Design review of a minibinder against a Virgisporangium kinase

The target is a kinase from Virgisporangium, and the sequence used may be just one domain of it. The site is a mostly helical surface, with a valine-rich patch beside a stretch of polar and charged side chains. The binder has 76 residues in three helices. All structures and binding outcomes here come from computation, and none from experiment.

Target sequence: MTALIVFAGLPGSGKSTVAEVYGDRIGAPVLAVDTVDRSMQSMGVTESRPGVTAYVVVEALAEEHLRRGRTVVVDAVNAVEVARQQWRELALRSGATLRFVEVVCSDPALHRARVEARHASDPWKPDWARVAARAYEPWTDERTVLDSASHDASELADRIAFRP

Starting binder: MAEKYNLTEAELAWLRRRARDFIKYELREKKDTGEIYDALYKYLTELLEWAGIDNGGNFEEVIEEIVDDVFHENFR

Predicted complex (target, then binder):
């Protein structure tokens, strides 16, 4: 059964690492909004934050995989309902099963330390002030919730109960 | 119409596509037409805010025009 697996979580939550490990295990491509956005910025294509154009590009790429019967993984923050809604609509029109996977870091000190370390090594990544101020709307969907404060990415990927 | 609201043709086409897909999704959720109209208006407002599109204070007018066009396409 073809699935659209959509990851969500704040920067520094471990989301992208878990998504990559999971995609490798199930043999599915991982399409990352940040990769598209960063590439556009590197060529002087600037957008307001967050990069909505990058979401549109990833949606188009994901749709092509789904039309061919391929399960695909999307890696994005998905902080607001309008972002989440596009994946619901994509899954519906593609006849794919939709699964949301949210990655959180329940230890605030650990989360802050991760964000600060990432920003120090790569200034393109947001600093703590931006992450802490980021609006992250409550979820209404059923979803798998993984806590990176308790387990590493390999263990978290094992906890994703999915039957492709 | 795109120039009137300081939008590109691509942006306008994108907004109309999102509106149409939203209606299709809401119909699958079995909402009545009045509820869909109100939900679409709210959705487009949030979508423009998320996209950071600033049309010089004509925000409400562009939403109303898109809603009217797309809603009439689906509920003649």
């Amino acid at each position: 059964m073809t699935a659209l697996i959509v990851f969500a979580g704040l920067p520094g939550s471990g989301k992208s690492t878990v998504a990559e490990v999971y995609g490798d295990r199930i043999g599915a491509p991982v399409l990352a909004v940040d990769t598209v956005d960063r590439s556009m910025q590197s060529m002087g294509v600037t957008e307001s934050r967050p990069g909505v154009t990058a979401y549109v590009v990833v949606e188009a790429l994901a749709e092509e995989h789904l039309r061919r019967g391929r399960t695909v993984v999307v890696d994005a923050v998905n902080a607001v309902e309008v972002a989440r809604q596009q994946w619901r609509e994509l899954a519906l029109r593609s006849g794919a099963t939709l699964r949301f996977v949210e990655v959180v870091c329940s230890d605030p000190a650990l989360h802050r330390a991760r964000v600060e370390a990432r920003h120090a090594s790569d200034p393109w990544k947001p600093d703590w002030a931006r992450v802490a101020a980021r609006a992250y709307e409550p979820w209404t969907d059923e979803r798998t919730v993984l806590d990176s404060a308790s387990h590493d990415a390999s263990e978290l990927a094992d906890r994703i109960a999915f039957r492709p | 119409m795109a120039e009137k609201y300081n939008l590109t043709e691509a942006e306008l086409a994108w907004l109309r596509r999102r509106a149409r897909d939203f209606i299709k999704y809401e119909l699958r959720e079995k909402k009545d037409t009045g509820e869909i109209y109100d939900a679409l208006y709210k959705y487009l407002t949030e979508l423009l805010e998320w996209a950071g599109i600033d049309n010089g204070g004509n925000f409400e007018e562009v939403i109303e025009e898109i809603v009217d066009d797309v809603f009439h396409e689906n509920f003649r």

The binder's first helix runs along the target's Q85, Q86, R88, E89, L92 and R93, while its second covers the target's V52, Y55, V80, V82 and A83. All mutations are in the binder. Each mutant is built on and compared with the reference, the best design so far, which is initially the starting binder.

R18H+Y43F+L47G alters R18, which lies against the target's Q86 and forms a salt bridge with E89; Y43, which rests on the target's V82 and Q85; and L47, which grazes V82. If tested, this mutant is expected to come out far behind the reference. It cannot be placed reliably on the target. Losing a charge pair and putting flexible glycine into a helix are both plausible causes.

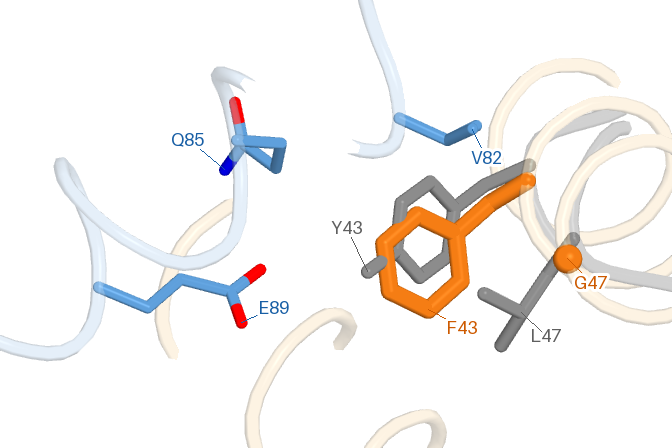
Y43F and L47G, laid onto the earlier design's pose near the target's V82, Q85 and E89, with old side chains gray, new ones orange and target residues blue. Throughout, dashed lines are the polar contacts of just the one model drawn; only those that persist from model to model count as bonds in the text.

Y25E+Y43F+L47Y changes the same two second-helix residues along with Y25, whose ring lies across the target's Q85, R88, E89 and L92. The predicted verdict is greatly reduced binding. Again no dependable pose emerges. Glutamate would give up the ring's broad surface and bring negative charge near the target's E89, though Y43F, shared with the previous mutant, is also a suspect.

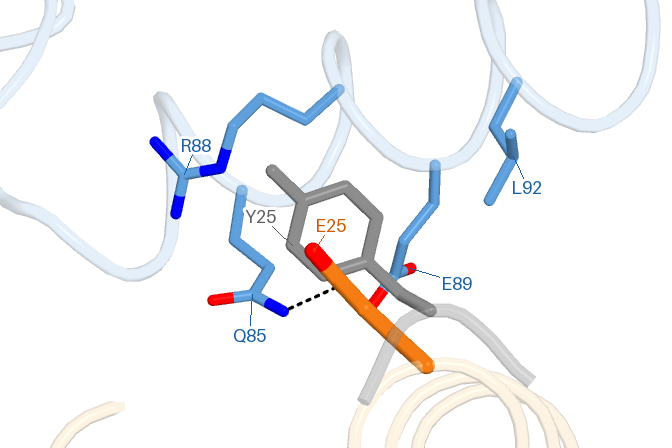
Y25E beside the target's Q85, R88, E89 and L92.

W14Y+Y25H+W50E replaces Y25 and two tryptophans: W14 sits against the target's V52 and V56, and W50 covers its V52, Y55, V80, V82 and A83. Computed binding strength seems far lower than for the reference. The model finds no convincing placement. A carboxylate is a poor match for the hydrophobic patch under W50, but all three mutations remove aromatic surface and may share the blame.

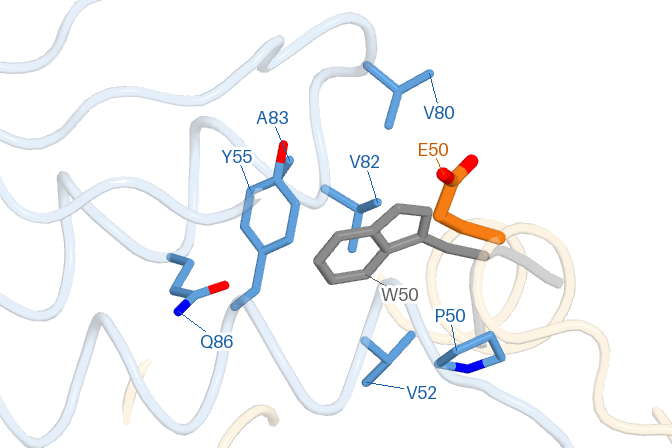
W50E among the target's V52, Y55, V80, V82 and A83.

F22Y+G52P changes F22, which leans on the target's Q85, and the binder's loop residue G52, which brushes the target's S48. Following these mutations, the target is predicted to be bound worse than by the reference. Y22 only skims the target's Q85 and E89, and P52 meets its R49. The binder's R18 gains hydrogen bonds to Q86 and the V82 backbone, but Y25 trades Q85 and R88 for R93, and R28 loses its contact with the target's L92. The first helix appears to shift, at a cost the new bonds do not repay.

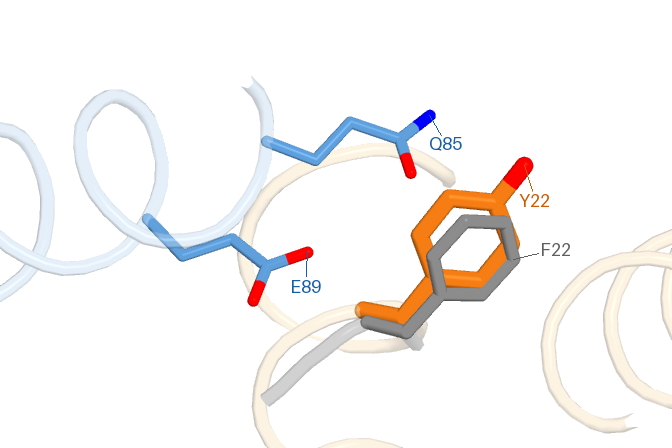
F22Y near the target's Q85 and E89.

E46A+D54Y+N55K alters E46, in light contact with the target's V82, and two loop residues with no lasting target contact. If tested, it is expected to come out about level with the reference. A46 still grazes V82 and the loop residues stay clear, so the glutamate seems to add little here. The starting binder remains the reference.

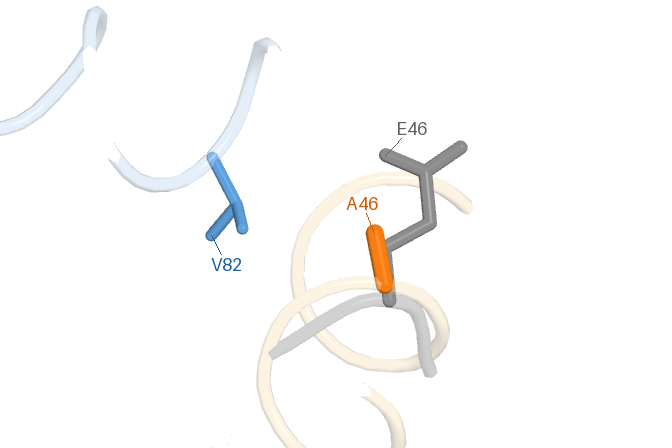
E46A next to the target's V82.

W14F+D21R+V62L changes W14, on the target's V52 and V56; D21, which pairs with the target's R93 but presses against the like-charged E89; and the binder's V62, away from the interface in the third helix. The computed verdict is improved binding, and all three mutations enter the reference. R21 forms a salt bridge with the target's E59 and lies against R93 despite their shared charge. F14 only brushes the valines, L62 makes no contact, and the binder's R18 loses its bridge to E89. Exchanging an acid for a long, basic side chain near two target glutamates is the likeliest benefit, although it is not isolated.

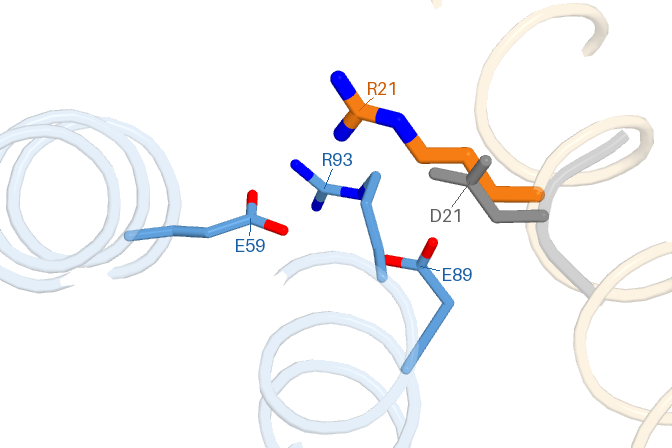
D21R among the target's E59, E89 and R93.

F14W+Y25G+E46A changes F14, lightly touching the target's V52 and V56; Y25, spanning its Q85, R88, E89 and L92; and E46, skimming its E81 and V82. Predicted binding strength is far lower than for the reference. W14 settles back on the valines, A46 grazes V82, and R18 regains the target's E89, but G25 keeps only a faint contact with L92. Since E46A was tolerated earlier and W14 restores contacts, losing the tyrosine ring, perhaps with some helix stability, is the probable cause.

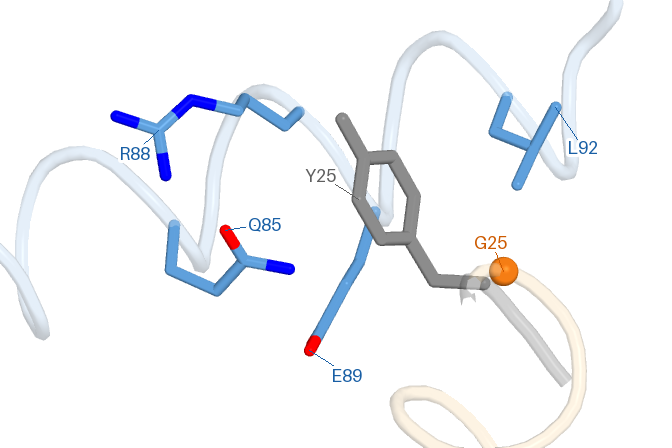
Y25G opposite the target's Q85, R88, E89 and L92.

R21K+E29Y+A51P replaces R21, bridged to the target's E59 and lying against R93; E29, which has no steady contact; and A51, which touches the target's V52 and hydrogen-bonds through its backbone to R49. Following these mutations, the target is expected to be bound far worse than by the reference. No reliable pose is found. Proline lacks a backbone NH and could distort the end of the second helix, while lysine may be an imperfect substitute for arginine.

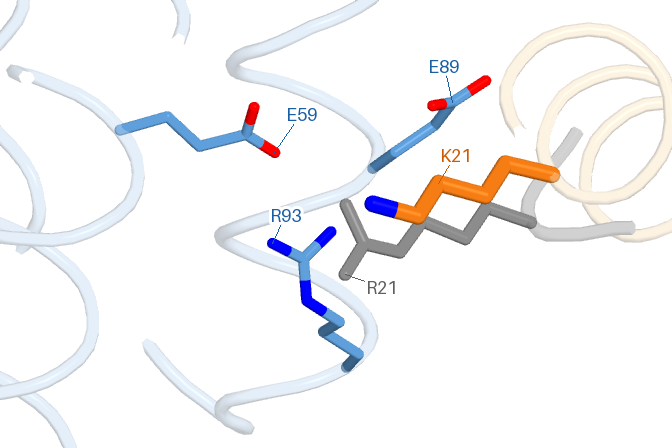
R21K near the target's E59, E89 and R93.

R18S+R21D+E49K changes two arginines that both now bridge to the target's E59, with R18 also hydrogen-bonded to Q86, plus the non-contacting E49. If tested, this mutant is predicted to fall far behind the reference. S18 and K49 make no steady contact, D21 sits near the target's acidic E89, and the binder's E46 comes close to the target's like-charged E137. Replacing attraction to E59 with repulsion probably explains the drop.

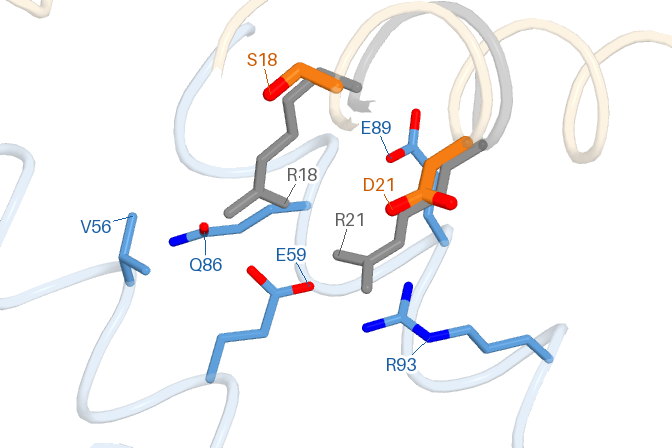
R21D and R18S facing the target's V56, E59, Q86, E89 and R93.

F22N+E26W alters F22, against the target's Q85, and E26, a helical turn further on with no lasting contact. The modelled verdict is improved binding, and both mutations are carried forward. N22 hydrogen-bonds to Q85, W26 brushes the same residue, and the binder's E46 settles more closely on the target's V82. A short amide may suit this glutamine better than phenylalanine or tyrosine does, though W26 could also contribute.

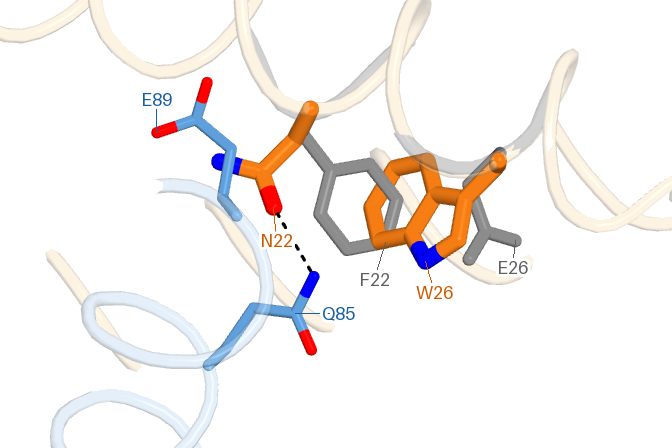
F22N and E26W near the target's Q85 and E89.

N6G+A10G+R17T changes one loop residue and two in the first helix, none in steady contact with the target. Computed binding strength seems level with the reference, which is retained. The replacements also stay clear, which probably explains the indifference.

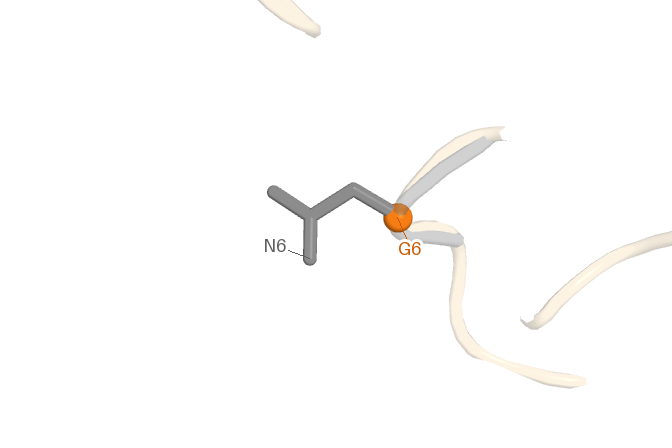
N6G, with no target residue close enough to draw.

I23F+T45V+L48M changes one residue in the first helix and two in the second, all without lasting target contact. Following these mutations, the target is predicted to be bound better than by the reference, and all three are kept. None of the new side chains engages the target, so the contacts do not explain the gain. Better packing within the binder is one possibility.

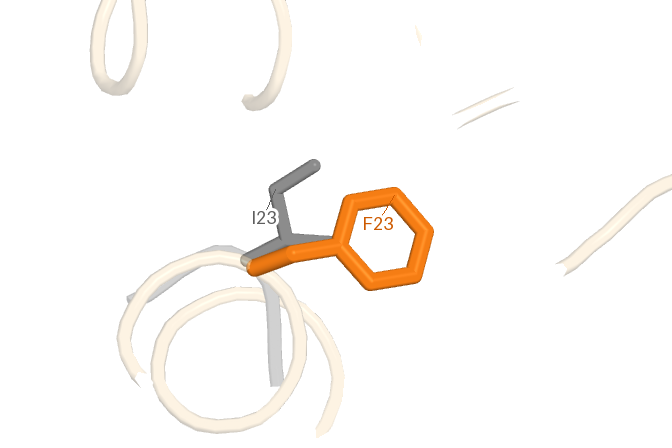
I23F, with no target residue near enough to show.

E29K+A39K+N74M alters E29, now grazing the target's L92, and non-contacting residues in the second and third helices. If tested, it is expected to come out level with the reference, which stays. None of the replacements holds a target contact. The binder's R21 gains a salt bridge to E89 but stops resting on R93, and N22 loses its hydrogen bond to Q85. These shifts may offset each other.

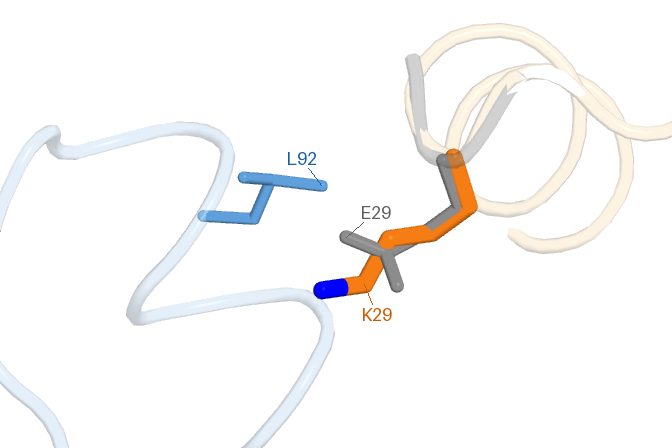
E29K near the target's L92.

R21K+Y25H+E46M replaces R21, which bridges to the target's E59 and lies along E89 and R93; Y25, on the target's Q85, R88, E89 and L92; and E46, on its V82. The predicted verdict is greatly reduced binding. Much survives: K21 keeps E59 and E89, H25 hydrogen-bonds to Q85 and touches the other three residues, and M46 rests on V82. However, K21 no longer lies against R93, the binder's R18 lets go of Q86, and R28 loses a hydrogen bond to the target's L92 backbone. The smaller side chains at 21 and 25 may seat the helix less well, though these losses only partly account for so large a drop.

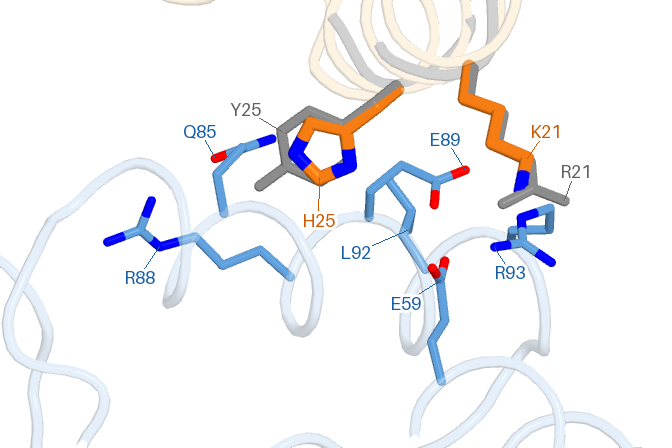
Y25H and R21K against the target's E59, Q85, R88, E89, L92 and R93.

D32S+N55R+N74M changes two loop residues and one in the third helix, none steadily touching the target. Modelled binding strength seems about the same as for the reference, which stands. The new residues remain out of contact, and the binder's R21 again exchanges its contact with R93 for a salt bridge to E89, apparently an even trade.

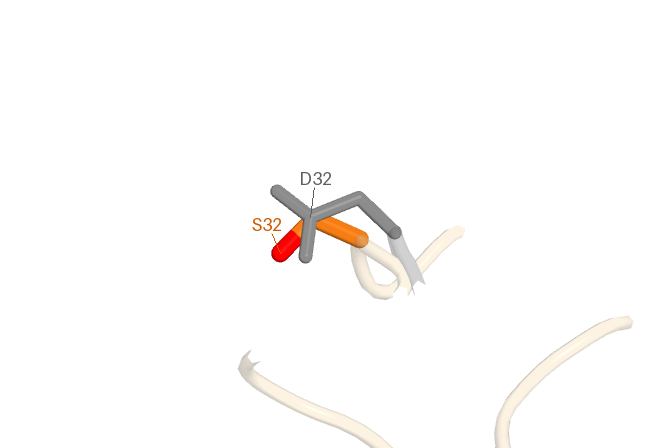
D32S, with no target residue within drawing range.

A13R+E49K adds positive charge at two helical positions without lasting target contact. Following these mutations, the target is expected to be bound about as well as by the reference, so they are not kept. Neither new residue engages it. The binder's E46 nears the target's E137 and R28 loses its hydrogen bond to the L92 backbone, both at no evident cost. This suggests that the arginine losses, rather than E49K, drove the R18S+R21D+E49K result.

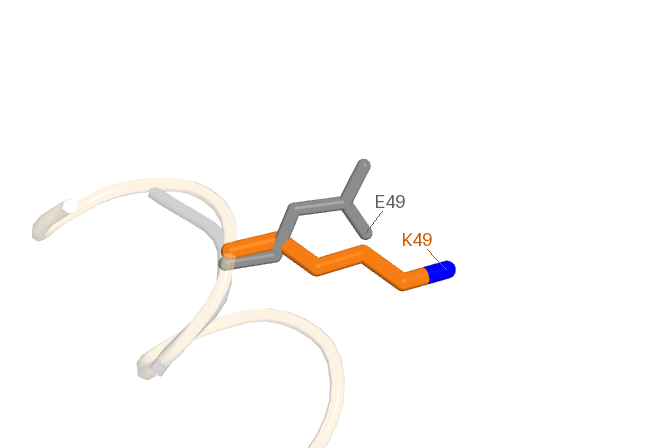
E49K, with no target residue close enough to draw.

K4E+K30G removes two loop lysines that make no steady target contact. If tested, this mutant is predicted to come out level with the reference. The replacements also stay off the target, consistent with these positions mattering little, and the reference is unchanged.

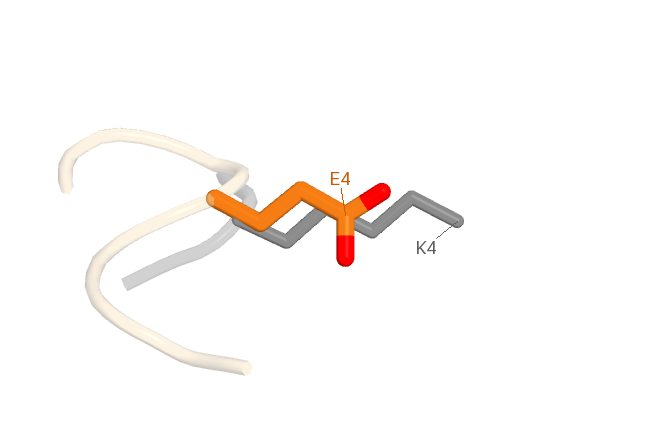
K4E, with no nearby target residue to show.

The best design is therefore the starting binder with W14F+D21R+F22N+I23F+E26W+T45V+L48M+V62L. It is predicted to bind far better than the start, and its interface is modelled with confidence.

Final binder: MAEKYNLTEAELAFLRRRARRNFKYWLREKKDTGEIYDALYKYLVELMEWAGIDNGGNFEELIEEIVDDVFHENFR

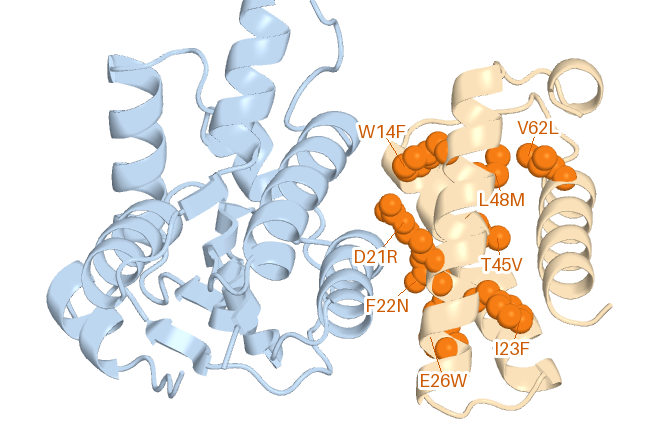
The final complex, with the target pale blue, the binder pale orange and side chains that differ from the start as orange spheres.

The predictions favor a binder with two anchoring aromatics: W50 on the target's V52, Y55, V80, V82 and A83, and Y25 across its Q85, R88, E89 and L92. The binder's Y43, E46 and L47 surround the target's V82, A51 meets V52, and R28 rests on L92. For the polar part of the site, the predictions favor arginines at binder positions 18 and 21, both reaching the target's E59, and a small hydrogen-bonding residue at 22 facing Q85. Position 14 can do with phenylalanine, and many positions away from the interface tolerate change.

The predictions disfavor smaller or acidic side chains at 25 and 50, acid or lysine at 21, loss of the arginine at 18 or the tyrosine at 43, and proline at 51 or 52. Every mutant carries several mutations, so these preferences are inferences, best supported at 21 and 25, where the pattern recurs across different combinations.